Mutating a nanobody against a bacterial CPCC domain protein

The target is a cysteine-rich CPCC domain-containing protein from bacteria. Its binding site combines aromatic and polar side chains on helices with neighbouring loops.

Target sequence: MGNTKLCCACAAPLTPDFVGPNPNCCRHCTDEQGNVRPRETIQAGLAQWFRTWQPNLDDETAMVRAEHYMKAMPHWA

Starting nanobody sequence: QVQLQESGGGLVQAGGSLRLSCAASGSISSFIFTDWDRQAPGKQRELVATIYSNGQLYYADSVKGRFTISRDNAKNTVYLQMNSLKPEDTAVYYCNAFRPSSDGFGKNYWGQGTQVTVSS

Predicted starting complex, target first:
């Protein structure tokens, strides 16, 4: 069984659509040199992701959820 | 695989109290957050309260001061204590939990819902 490697910053599956220059992180969480983007930038993206499937979240709540989600990730632990 | 089951709903007079339970079939310590949501007839589902893994809490303005979310990790159960109930609180109440997934991002788990009816 194939196990999908996950982005260390956001847990995105590292499929061809997500791979980038860093073997441990997805292309959305890294710059062109493979450095992980600022924490706040990744948090804002995850907050928008939470709002797409929980549409009644306000912005502040979505940012708090994103913070808790990130703390579960290896890069931010 | 985690299953959630709500209980404790019912009919109550305005001003009364109810305590809802959300029992999980597995450990709740791995959840990043657990929510209570509610949906009244003809309305969109709305977030009522959240408890995060570190104990941080959230309440919607409409219930703040009247409702209390809590958990008992040993019983794998999350509670919603609802005091000073109003007819506007009439809804089906759902628990939902979220945790990281080995397949990517995370998984959301929902219960079947429990009816709360507050009569005037």

Numbering runs sequentially along each chain, without an antibody scheme. All structures and outcomes are computed, so every verdict on binding is a prediction, not a measurement. Each trial mutates the best design so far, initially the starting nanobody, and is compared with it.

In CDR2, Y52 packs against target V64, R65 and H68, while N108 in CDR3 rests on target W53. Suppose Y52L and N108G are swapped in. Is that an upgrade?

Prediction: No, a downgrade. The pose shifts and several contacts rearrange. L52 keeps only target H68, and G108 hardly reaches W53. Lost packing is a likely cause, though neither mutation can be singled out.

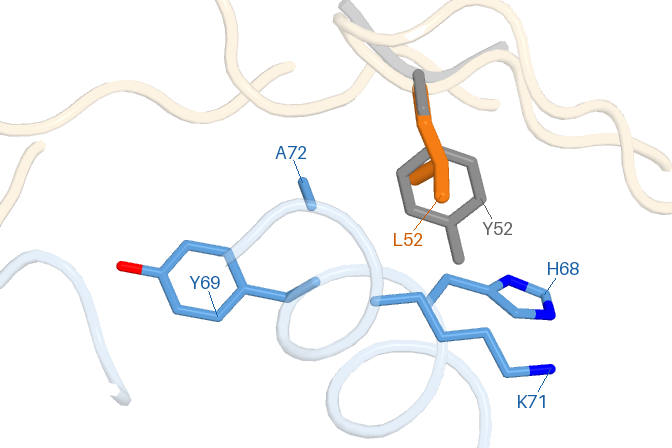
Y52L near target H68, Y69, K71 and A72, with the old side chain gray, the new one orange and target residues blue. In every panel, a dashed line is a polar contact in that particular model; the description keeps to bonds found in a majority of the models.

F33 in CDR1 lies against target F50 and R65. What is the outcome of F33Q?

Prediction: A large reduction in binding. No reliable pose emerges. A polar amide probably cannot replace a flat ring between an aromatic neighbour and an arginine.

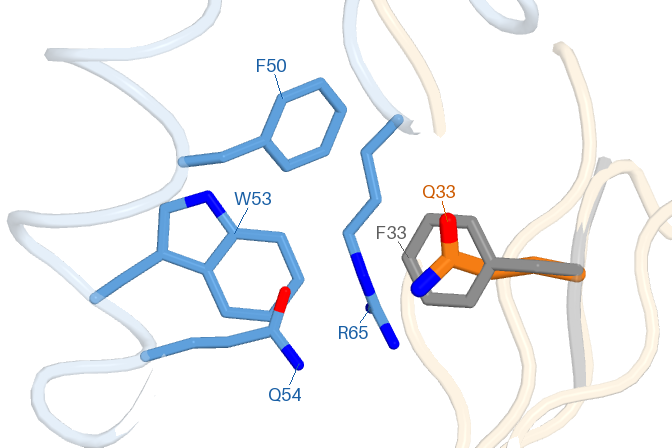
F33Q with target F50, W53, Q54 and R65.

F98 in CDR3 nestles among target W49, F50, W53 and Y69. With F98W, is predicted binding tightened or loosened?

Prediction: Loosened, by the look of it. W98 retains only target W49 and F50, and binder N108 loses target W53. The larger ring seems to fit this aromatic cluster less well.

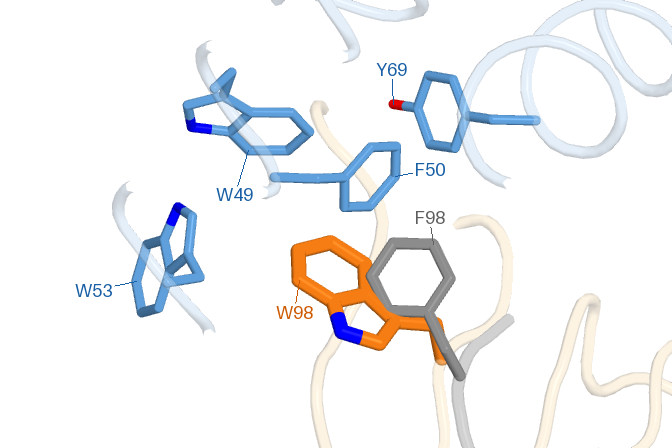
F98W with target W49, F50, W53 and Y69.

D35, by CDR1, forms a hydrogen bond with target Q54 and a salt bridge with target R65. Would D35S make the binder worse or better?

Prediction: Much worse. The complex cannot be modelled with confidence. Serine is short and neutral, so it presumably leaves the arginine without its charge partner.

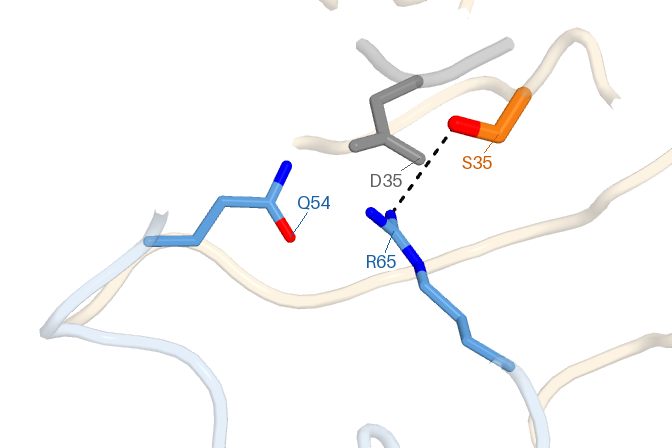
D35S with target Q54 and R65.

Binder Y52 covers target V64, R65 and H68. Evaluate Y52Q: better binder, worse binder, or equivalent?

Prediction: A far worse binder. Its placement is uncertain. Glutamine can form hydrogen bonds but probably lacks the broad face this patch needs.

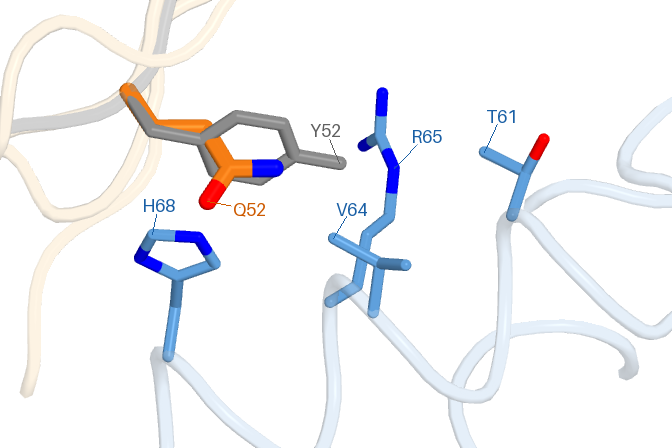
Y52Q with target T61, V64, R65 and H68.

Suppose Y52I replaces that same tyrosine, while G104L changes a CDR3 glycine that grazes target L6, A11 and P13. Is that an upgrade?

Prediction: No, a steep downgrade. There is no dependable pose. Isoleucine may cover the helix poorly, or leucine may strain a loop that needs glycine's flexibility.

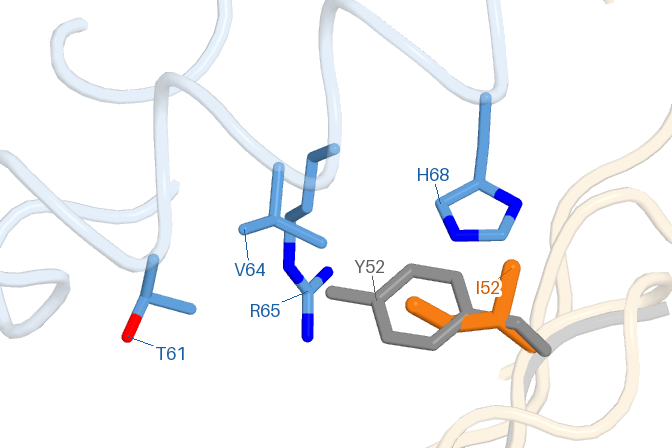
Y52I with target T61, V64, R65 and H68.

Binder D35 pairs with target Q54 and R65. What is the outcome of D35F?

Prediction: A large reduction in binding. No convincing complex forms in the model. Both a small polar residue and a bulky nonpolar one fare badly here, which points to a need for the carboxylate.

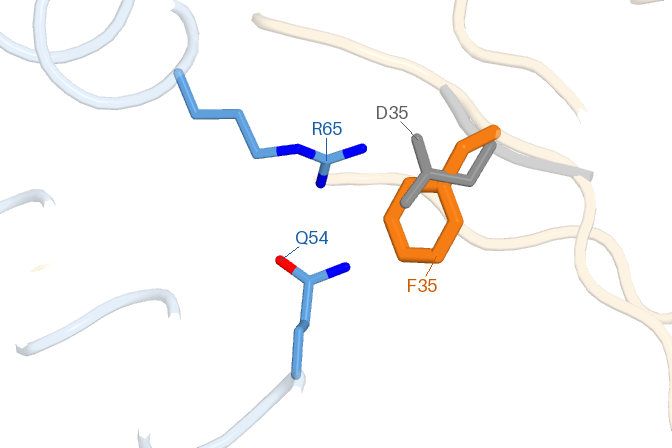
D35F with target Q54 and R65.

D35S alters the partner of target Q54 and R65, and F98L alters the residue among target W49, F50, W53 and Y69. Together, do they tighten or loosen predicted binding?

Prediction: Greatly loosened, it appears. The pose is unresolved. D35S does this alone, so little can be learned about leucine.

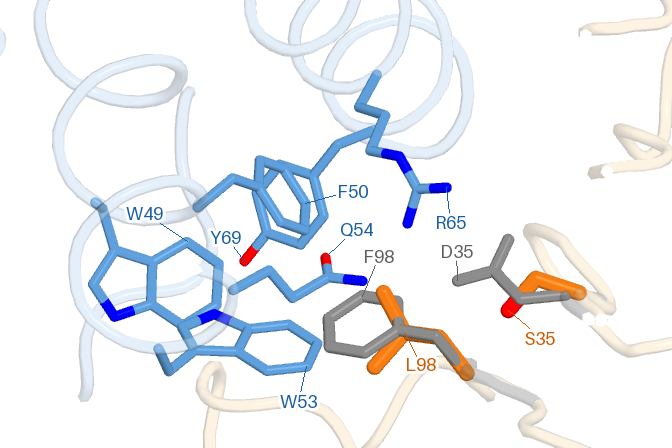
F98L and D35S with target W49, F50, W53, Q54, R65 and Y69.

Binder F98 sits in the target's aromatic cluster, and binder N108 touches W53 in that cluster. Would F98I with N108E make the binder worse or better?

Prediction: Much worse. No trustworthy pose results. Losing the ring and putting a charge beside tryptophan are both plausible causes.

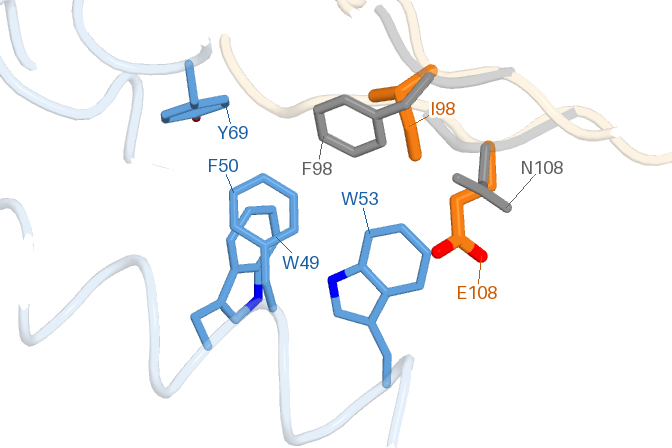
F98I and N108E with target W49, F50, W53 and Y69.

F105 in CDR3 packs against target A12, P13, F18 and W49, and its backbone hydrogen-bonds to target A11 and Y69. Binder Y52 lies on target V64, R65 and H68. Evaluate Y52S with F105Y: better, worse, or equivalent?

Prediction: A far worse binder. The model cannot place it confidently. Serine gives up most of the packing surface, and the added hydroxyl at 105 may suit its nonpolar surroundings poorly. The two effects cannot be separated.

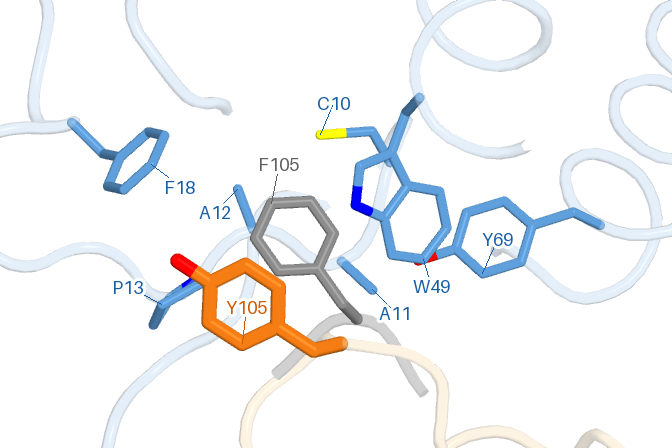
F105Y with target C10, A11, A12, P13, F18, W49 and Y69.

Y58 in CDR2 only brushes target T61, as D103 in CDR3 does target L6 and P13. Suppose Y58H and D103R are swapped in. Is that an upgrade?

Prediction: Yes, an upgrade. H58 packs against target T61, while R103 remains at the fringe. The smaller ring may sit better there, but the charge reversal could also contribute. Both mutations are carried forward in the best design so far.

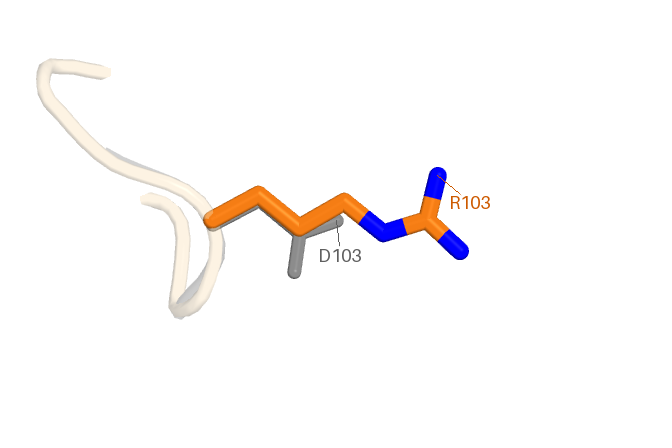
D103R, with no target residue close enough to be drawn.

In CDR3, N96 lightly touches target Q54, and G106 skims target W49 and Y69. What is the outcome of N96K with G106S?

Prediction: A large reduction in binding. K96 gains a hydrogen bond to target Q54 but brings positive charge near target R65, and S106 just reaches target W53. Binder F98 loses target F50. Binder F105 gains packing on target C10, A11 and Y69 but loses F18 and its backbone bond to A11. Repulsion, a displaced loop or both may be responsible.

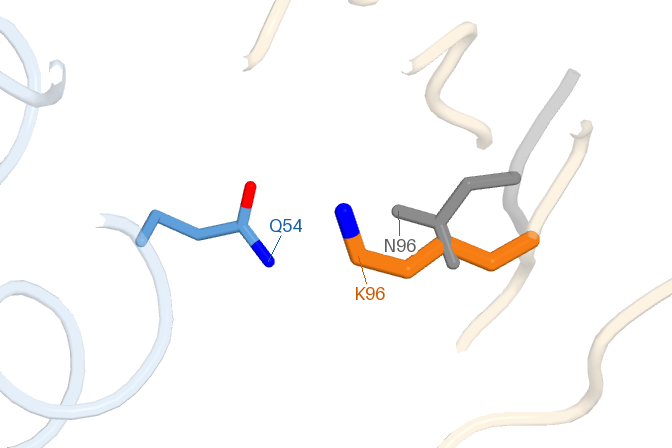
N96K with target Q54.

Binder F105 bonds to the backbone of target A11 and packs against A12, P13, F18 and W49, while binder G106 grazes target W49 and Y69. With F105L and G106A, is predicted binding tightened or loosened?

Prediction: Greatly loosened, by the look of it. No pose is credible. Leucine may underfill the pocket, or alanine may restrict the loop's backbone.

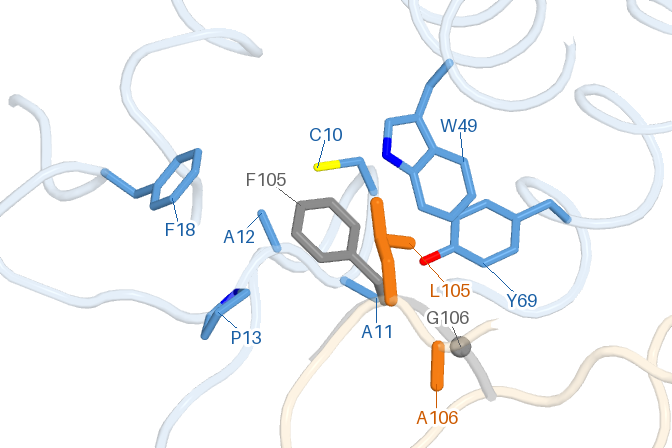
F105L and G106A with target C10, A11, A12, P13, F18, W49 and Y69.

Binder Y52 still rests on target V64, R65 and H68. Would Y52F make the binder worse or better?

Prediction: Much worse. The pose becomes unreliable although only a hydroxyl is removed. A ring alone is apparently insufficient, but the tyrosine's contacts do not explain why.

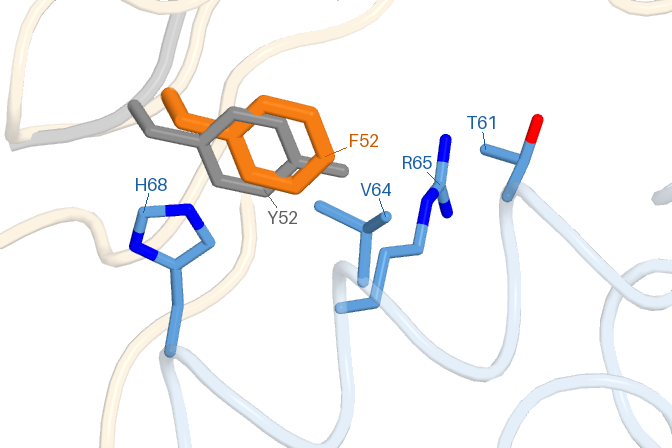
Y52F with target T61, V64, R65 and H68.

In CDR3, F98 contacts target W49, F50, W53 and Y69, and S101 scarcely meets target L6. Evaluate F98V with S101V: better, worse, or equivalent?

Prediction: A far worse binder. It has no well-defined pose. Valine is probably too small to span the cluster, though S101V may share the blame.

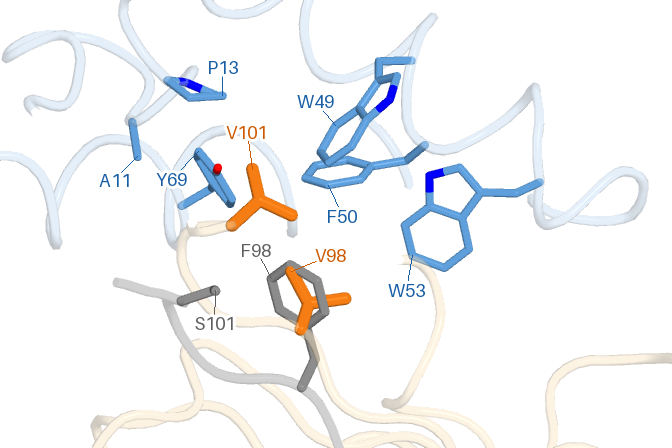
F98V and S101V with target A11, P13, W49, F50, W53 and Y69.

Binder R103 makes only glancing contact with target L6 and P13. Suppose R103M is swapped in. Is that an upgrade?

Prediction: No, more of a wash. M103 is just as peripheral, and a backbone hydrogen bond to target N56 passes from binder R45 to L47. Positive charge at 103 seems unnecessary, but the best design so far keeps its arginine.

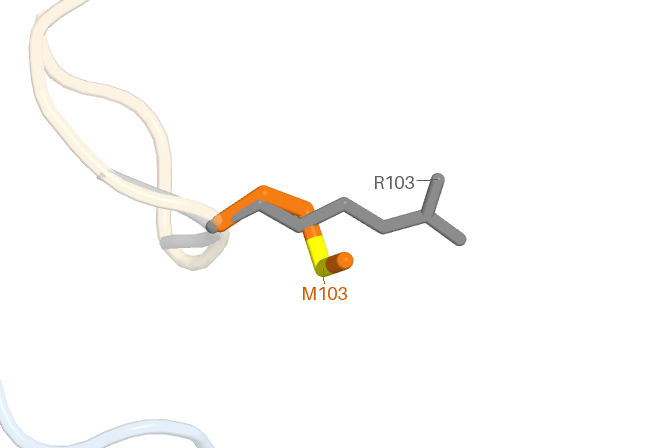
R103M, with no target residue close enough to be drawn.

P100 in CDR3 just grazes target A72. What is the outcome of P100L?

Prediction: An improvement in binding. L100 packs against target Y69 and M73. The longer nonpolar side chain probably reaches a hydrophobic surface that proline leaves uncovered. This mutation is carried forward.

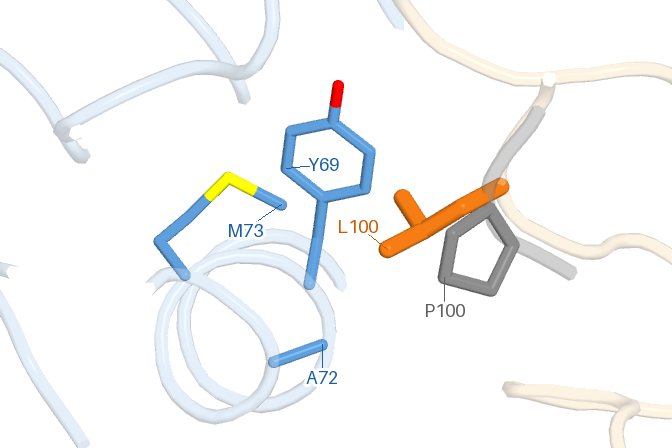
P100L with target Y69, A72 and M73.

In CDR2, Q56 packs against and hydrogen-bonds to target H68, and Y52 covers target V64, R65 and H68. With Y52Q and Q56L, is predicted binding tightened or loosened?

Prediction: Greatly loosened, it appears. The model finds no secure pose. Leucine's side chain cannot form the hydrogen bond, but Y52Q alone was similarly damaging earlier, so the effect of Q56L is unknown.

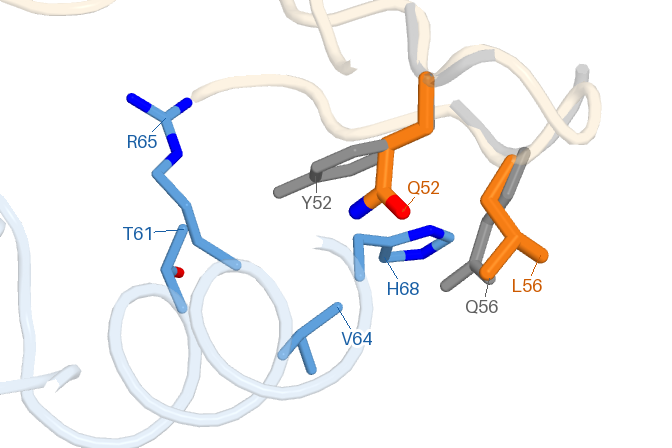
Y52Q and Q56L with target T61, V64, R65 and H68.

The best design overall carries Y58H, P100L and D103R. It is predicted to bind far better than the starting nanobody, with moderate confidence in the modelled interface.

Final sequence: QVQLQESGGGLVQAGGSLRLSCAASGSISSFIFTDWDRQAPGKQRELVATIYSNGQLHYADSVKGRFTISRDNAKNTVYLQMNSLKPEDTAVYYCNAFRLSSRGFGKNYWGQGTQVTVSS

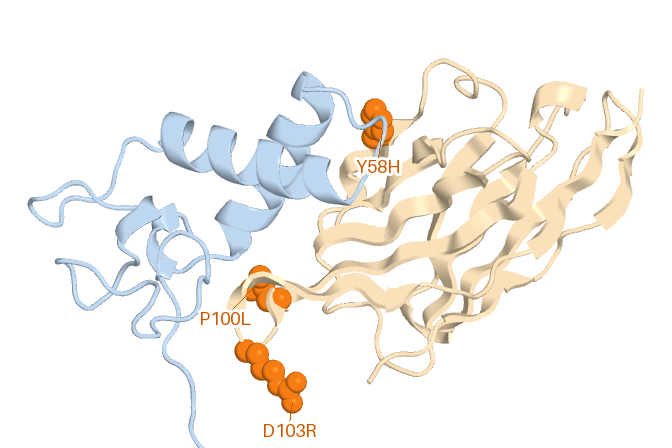
The final complex, with the target pale blue, the binder pale orange and side chains that differ from the start as orange spheres.

For this target, the predictions favor phenylalanine at binder positions 33 and 98 against the aromatic cluster around target F50 and W53, aspartate at 35 for target Q54 and R65, and specifically tyrosine at 52 over target V64, R65 and H68. They also favor keeping binder F105 against the target's A11 to P13 loop, although it was only changed alongside other residues.

The predicted gains come at the edges: leucine at binder 100 for target Y69 and M73, and histidine at 58 near target T61 together with arginine at 103, where methionine does about as well. The predictions argue against shrinking or enlarging the central aromatics or removing the acid at 35. More tentatively, they discourage placing positive charge near target R65 or replacing the CDR3 glycines.